The target is an AMIN domain-containing protein from Desulfobacterales, or possibly one domain of it: MFTFSSIINEEAVMERSVWKNSKWVWLGMGIFLMMLTLWPAASQAFEIEIDVSPKVLNLSSNGQVVTVHTNIEYALVDVSSLYLDGVPISSWKSDDCGYFVAKFMMDDIKSLPLNIGEANIVKLVGLTTNGLAFWGEEAIQVILNPPKGK

The starting design is a 77-residue minibinder: DREAREEQLRILEEALERFKEVVRERTKDPAKVRRLIALVTLFADHYRPKLESGQSFSPEAFRKVLERMEEMARRPV

In silico complex, binder last:
Amino acid sequence: MFTFSSIINEEAVMERSVWKNSKWVWLGMGIFLMMLTLWPAASQAFEIEIDVSPKVLNLSSNGQVVTVHTNIEYALVDVSSLYLDGVPISSWKSDDCGYFVAKFMMDDIKSLPLNIGEANIVKLVGLTTNGLAFWGEEAIQVILNPPKGK
Amino acid sequence: DREAREEQLRILEEALERFKEVVRERTKDPAKVRRLIALVTLFADHYRPKLESGQSFSPEAFRKVLERMEEMARRPV
């Protein structure tokens, strides 16, 4: 009765082949499509923490750079993508923890539309090396030393 | 005043849409287009609230904002 054994083996092979090619492919495609429909648009940026120096920007000061310390890893940053309020990055380094530190020319920052005598929110924007956008904000105080009576 | 802020806001939004179009003209790579549009959009999102709730910018200051947005839209990718 090797004929029945041959038939059973052919059905088992065909069933495994059909199962592998039809059910798992359709299940995987269905899950993938459902994830696409539930996935938010890939326009989301993630927030990082930044620490801007100086905290008090005197428009008459002799400082040469504004420094932005971040909590994003140095190797993740596409350096050419970095702007602080639209001012392009001037120089950069890694800190002792391996985080990115950005430096911007003070003269360029002083030329921004800043409100004197107030806190001004400045925003760092950039991309990771794989193209994911990020941002961080901090308030800095802006003064013009010395206004009369101050 | 309010009228000046509203005009600058319209110009900012119009410039944003114009620079998105510039990005699409510069490259047909969808990933590069998406990256540059995200960057320019984040820049505009920084200034939009300032115009919605703050004082208008001087003409010179606002021109510099638009110029910096253009520079970002034209950056190498």

The site is mostly strands and loops. The binder's second helix lies across it, with L39 and L42 over a hydrophobic patch around target V125, F43 against target D85 and G86, and H46 hydrogen-bonded to D85. From the third helix, R68 meets target G86 and V87, and M72 meets target Y83. Binder R35 and R75 both form salt bridges with target D78, while F57, in a loop, rests against target P113.

All structures and binding effects here are computed, and only experiments could confirm them. Each variant is built on, and compared with, the best design so far, called the working design.

## Variant 1: M72D

M72D ranks worse than the starting design. In the third helix, methionine lies against the ring of target Y83. Aspartate keeps that contact and adds a hydrogen bond, but the binder shifts, and its L39, L42 and F43 lose contact with target V125, A45 and D85, respectively. The new bond probably cannot repay the looser packing, and M72 stays.

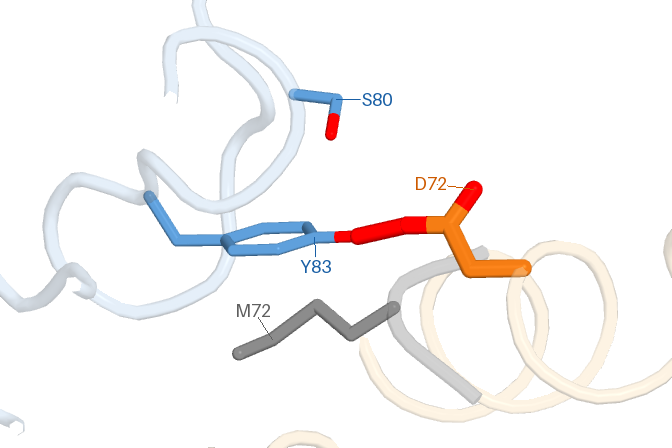
M72D near target S80 and Y83, with the old binder laid onto the new pose, the old side chain gray, the new one orange and target residues blue. Dashes in these pictures mark polar contacts in a single prediction; the text goes by what most predictions agree on, which may be fewer bonds.

## Variant 2: A38M and V65R

Together, A38M and V65R are expected to hurt badly. Binder A38, in the second helix, only grazes target A133, as V65, in the third, does target P113. With longer side chains at both, no reliable pose emerges. Crowding is plausible, though either substitution could be responsible, and neither is kept.

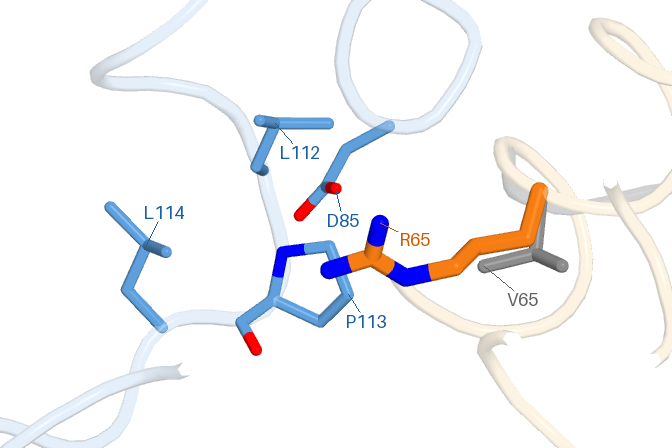
V65R laid onto the earlier design's pose, near target D85, L112, P113 and L114.

## Variant 3: F57Y

F57Y outperforms the starting design in silico. Tyrosine keeps this loop's contact with target P113, a natural partner for an aromatic ring. Elsewhere, binder H46 gains contact with target I121 and R75 with target Y83, while Y47 loses its hydrogen bond to the target's D85 backbone and R68 leaves V87. The added hydroxyl has no evident partner, so the benefit may be indirect. This becomes the working design.

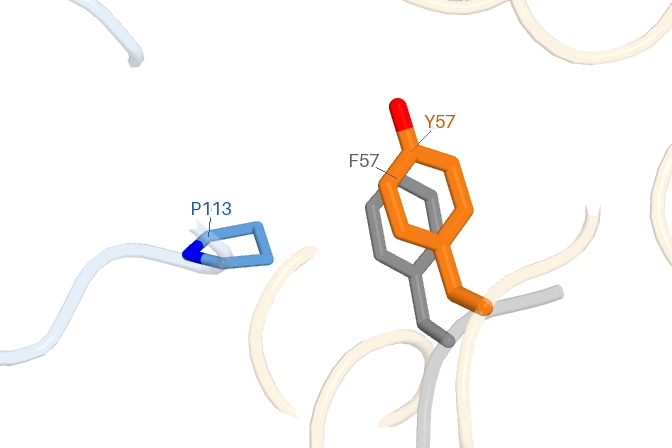
F57Y beside target P113.

## Variant 4: L39A and R68V

The pair L39A and R68V ranks far worse. In the working design, binder L39 touches target S81, V125, G126 and L127, while R68 lies along target G86 and L112 and hydrogen-bonds to S111. Shortening both leaves no dependable pose. Each probably removes useful contact, but their effects cannot be separated here.

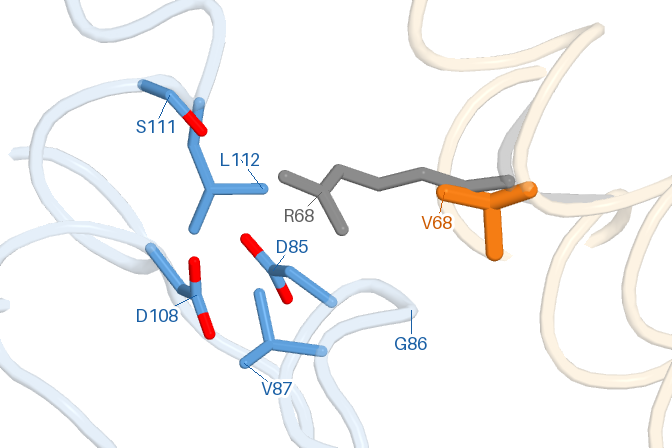
R68V laid onto the earlier design's pose, near target G86, V87, S111 and L112.

## Variant 5: R68I

On its own, R68I is expected to reduce affinity sharply. Arginine offers a long stem to target G86 and L112 and a polar tip to S111. Isoleucine is shorter and has no side-chain hydrogen-bond donor, and the complex can no longer be modelled with confidence. A hydrophobic group alone seems insufficient here, so R68 remains.

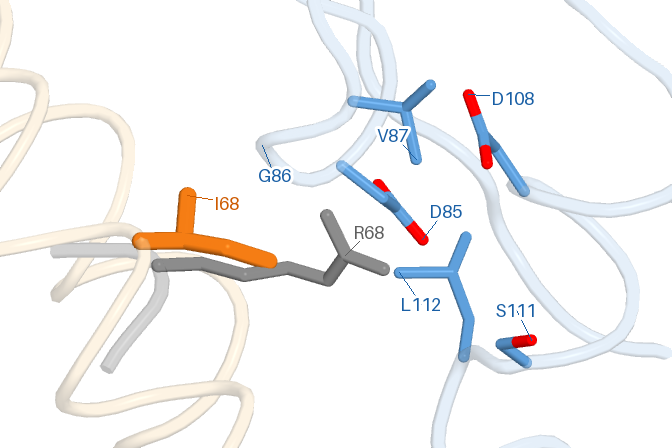
R68I among target D85, G86, V87, S111 and L112.

## Variant 6: F43A and M72E

Combining F43A with M72E underperforms by a wide margin in silico. Alanine gives up the phenylalanine's contacts with target D85 and G86. Glutamate hydrogen-bonds to target Y83 and reaches P88, but the pose moves. Despite some new contacts elsewhere, binder L39 loses target V125 and L42 loses W135. This echoes M72D, although the missing ring could matter as much or more. Both substitutions are dropped.

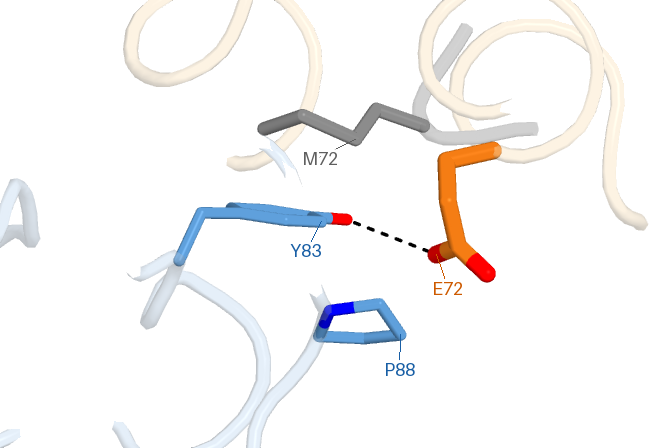
M72E with target Y83 and P88, the old binder laid onto the new pose.

## Variant 7: R75I

R75I is expected to hurt considerably. From the binder's tail, R75 hydrogen-bonds to the backbone of target S80 and to Y83, which it also leans against. Isoleucine's side chain can form no such bonds, and no convincing pose is found. The arginine may be fastening this end of the interface, and it stays.

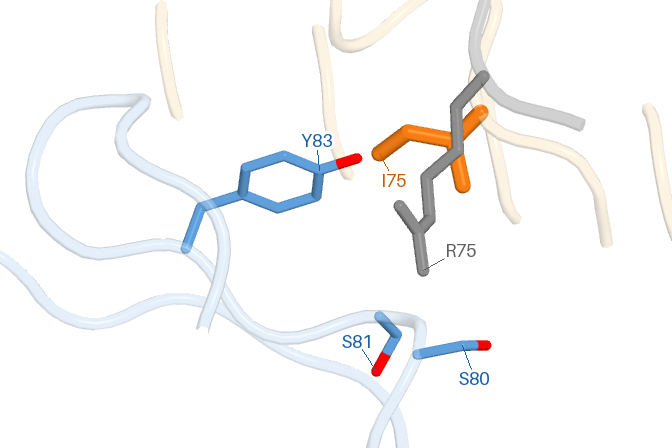
R75I laid onto the earlier design's pose, near target S80, S81 and Y83.

## Variant 8: R75Y

R75Y ranks far below the working design. Tyrosine only brushes target S80 and Y83, without the arginine's hydrogen bonds, and binder H46 loses target I121. Size and a hydroxyl are apparently not enough: a rigid ring probably cannot place a donor where flexible arginine can.

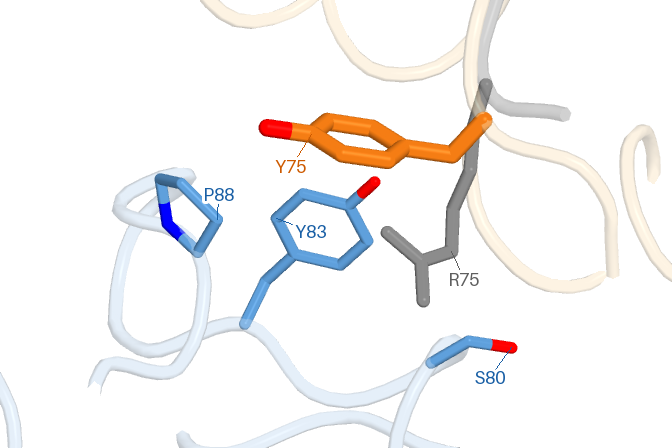
R75Y near target S80, Y83 and P88, with the old binder laid onto the new pose.

## Variant 9: S56N and K64R

S56N with K64R is expected to enhance affinity. Loop position 56 makes no lasting target contact as either serine or asparagine. In the third helix, K64 only skims target S111, whereas arginine, with its longer reach, hydrogen-bonds to that residue's backbone. Binder Q55 also gains a hydrogen bond to target N115. Either substitution could contribute, and both enter the working design.

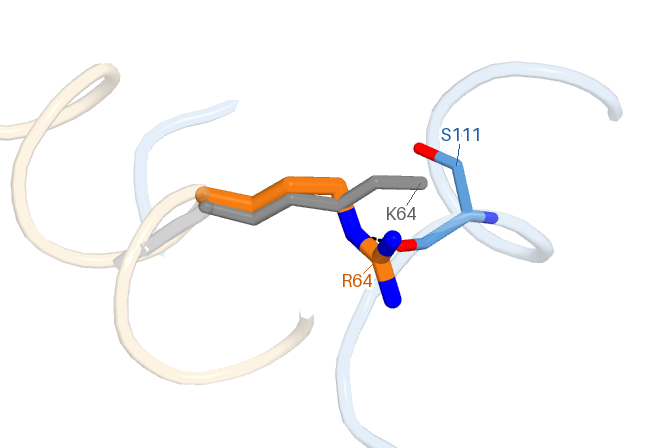
K64R beside target S111.

## Variant 10: A38V

In silico, A38V underperforms heavily. Like alanine, valine makes only glancing contact with target A133. Binder A61 picks up target P113, but L42 loses W135 and R75 loses a hydrogen bond to S80. Extra bulk here may disturb how the helix sits, which would also fit the earlier variant containing A38M. Alanine is retained.

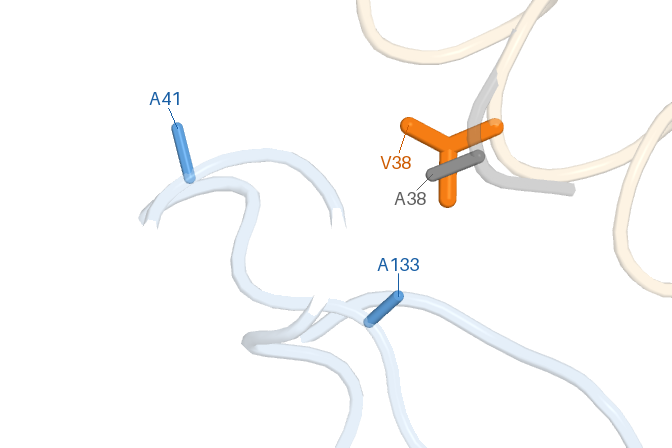
A38V near target A41 and A133.

## Variant 11: L39M and L42F

L39M plus L42F ranks much worse. These neighboring turns of the second helix both cover target V125, with L42 also touching A45 and W135 and making a backbone hydrogen bond with K123. The replacements are still hydrophobic, yet no trustworthy pose results. Shape probably matters as well as greasiness, though the cost cannot be assigned to either position. Both leucines stay.

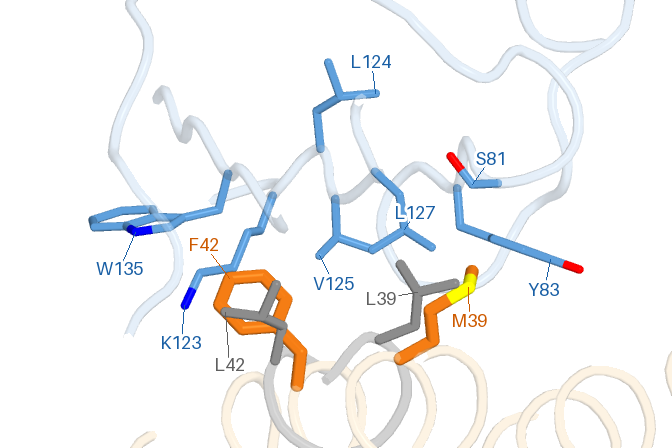
L39M and L42F among target Y83, K123, V125, L127 and W135.

## Variant 12: R68K

R68K is expected to reduce affinity substantially. Lysine preserves the charge and the contact with target G86, but loses L112 and the hydrogen bond to S111. Binder L39 also slips from target S81, and H46 from I121. Taken with R68I, this suggests that the position depends on arginine's reach and broad guanidinium tip, so it is left unchanged.

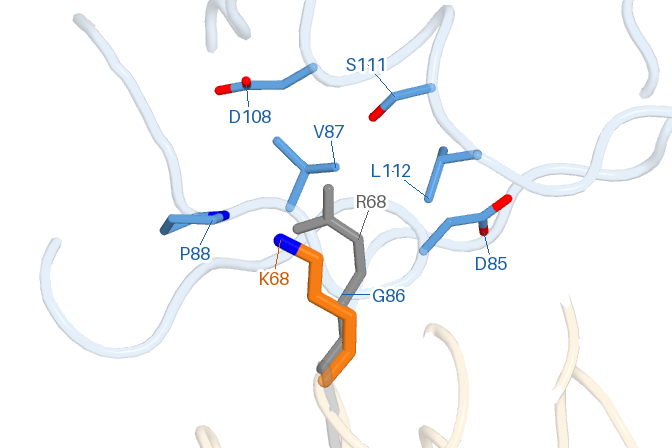
R68K near target G86, V87, S111 and L112.

## Variant 13: R35L

R35L underperforms severely in silico. Early in the second helix, R35 lies against target L127 and G131, and in the working design it no longer bridges to D78. Leucine might seem a good match for L127, but the variant has no reliable pose. This edge of the site may disfavor a purely hydrophobic side chain, and the substitution is discarded.

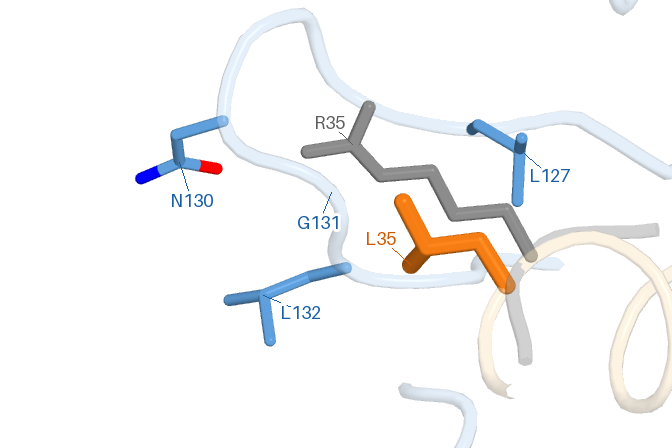
R35L near target L127, N130, G131 and L132.

## Variant 14: R34I and H46Y

R34I together with H46Y is expected to hurt greatly. Binder R34 has no persistent target contact, whereas H46 hydrogen-bonds to target D85 and nestles against I121, V122 and K123. The variant yields no credible pose. Fitting a larger ring into the histidine's place is the likelier problem, but R34I is not tested separately. Neither is carried forward.

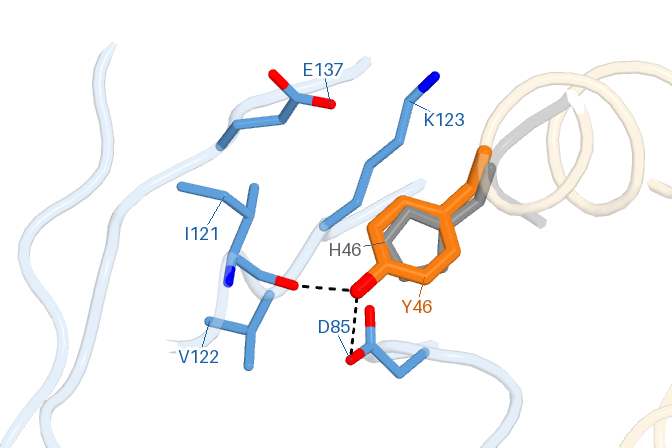
H46Y among target D85, I121, V122, K123 and E137.

## Variant 15: R35K

R35K ranks far worse than the working design. Lysine keeps the contacts with target L127 and G131, but binder R75 loses its hydrogen bond to the target's S80 backbone and its packing against Y83. Preserving the positive charge is evidently not enough, and the local contacts do not explain the drop.

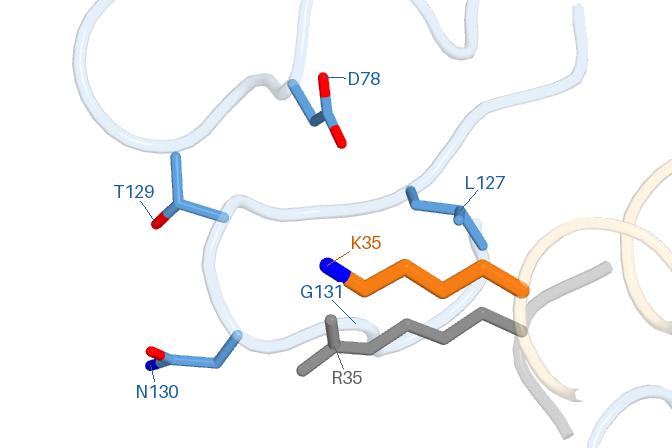
R35K near target D78, L127, T129, N130 and G131.

## Variant 16: R35N

R35N is expected to help. Asparagine also touches target L127 and G131, and the only contact lost is between binder L39 and target S81. No new bond accounts for the gain. A compact, neutral, polar side chain may suit this edge better than hydrophobic leucine or long, charged lysine and arginine. N35 joins the working design.

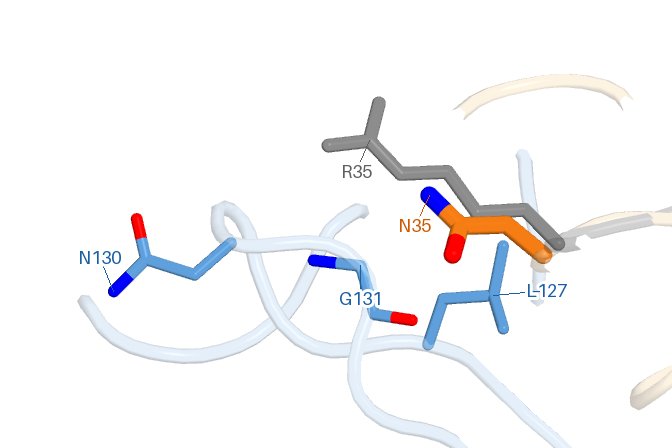
R35N near target L127, N130 and G131.

## Variant 17: F43V and M72D

F43V paired with M72D underperforms markedly in silico. Valine only grazes target G86 and V125, where phenylalanine covered D85 and G86. Aspartate again hydrogen-bonds to target Y83, with its packing now against P88. Some contacts appear elsewhere, including at target P113, but binder N35 loses G131, L42 loses W135 and Q55 loses its bond to N115. M72D already ranked worse alone, so the share due to F43V is uncertain. Neither is kept.

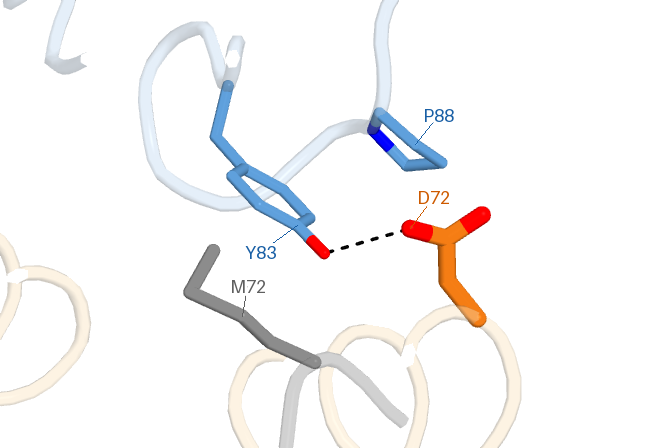
M72D with target Y83 and P88, the old binder laid onto the new pose.

## What this target wants

The best design overall is variant 16, which carries R35N, S56N, F57Y and K64R. It ranks far better than the start, and its interface is predicted with confidence.

Its sequence is: DREAREEQLRILEEALERFKEVVRERTKDPAKVRNLIALVTLFADHYRPKLESGQNYSPEAFRRVLERMEEMARRPV

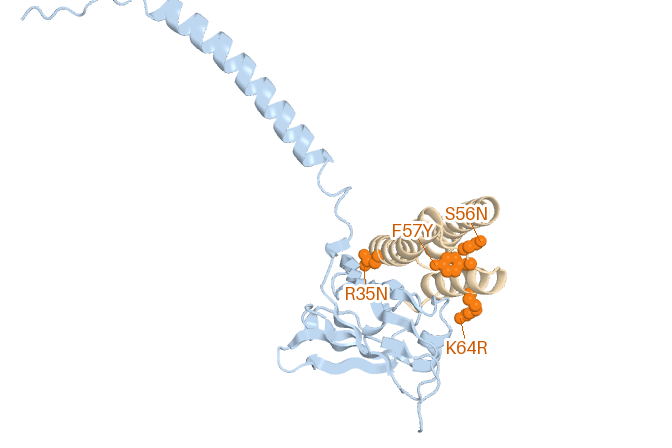
The whole final complex, with the target pale blue, the binder pale orange and side chains that differ from the start as orange spheres.

The predictions favor a closely fitted second helix. Binder L39 and L42 cover the hydrophobic patch around target V125, L127 and W135, F43 lays a ring against D85 and G86, and H46 hydrogen-bonds to D85. Every variant altering these residues ranks far worse, though always with a second substitution present. Nearby, the models prefer a small alanine at 38 and a compact, polar asparagine at 35.

Around that core, they favor arginine at 68, reaching target S111, and at 75, bonding to target S80 and D78. Methionine suits position 72 against target Y83, and tyrosine suits 57 against P113. Binder K50 and Q55 add hydrogen bonds to the target's I121 backbone and N115. N56 and R64 are supported only as a pair, and the R64 bond to S111 is not evident in the final model.

The computed results argue against extra bulk at 38, leucine or lysine at 35, an acid at 72, and replacing the arginine at 68 or 75. Keeping a charge or adding a hydrogen bond appears to count for little when the surrounding interface loosens.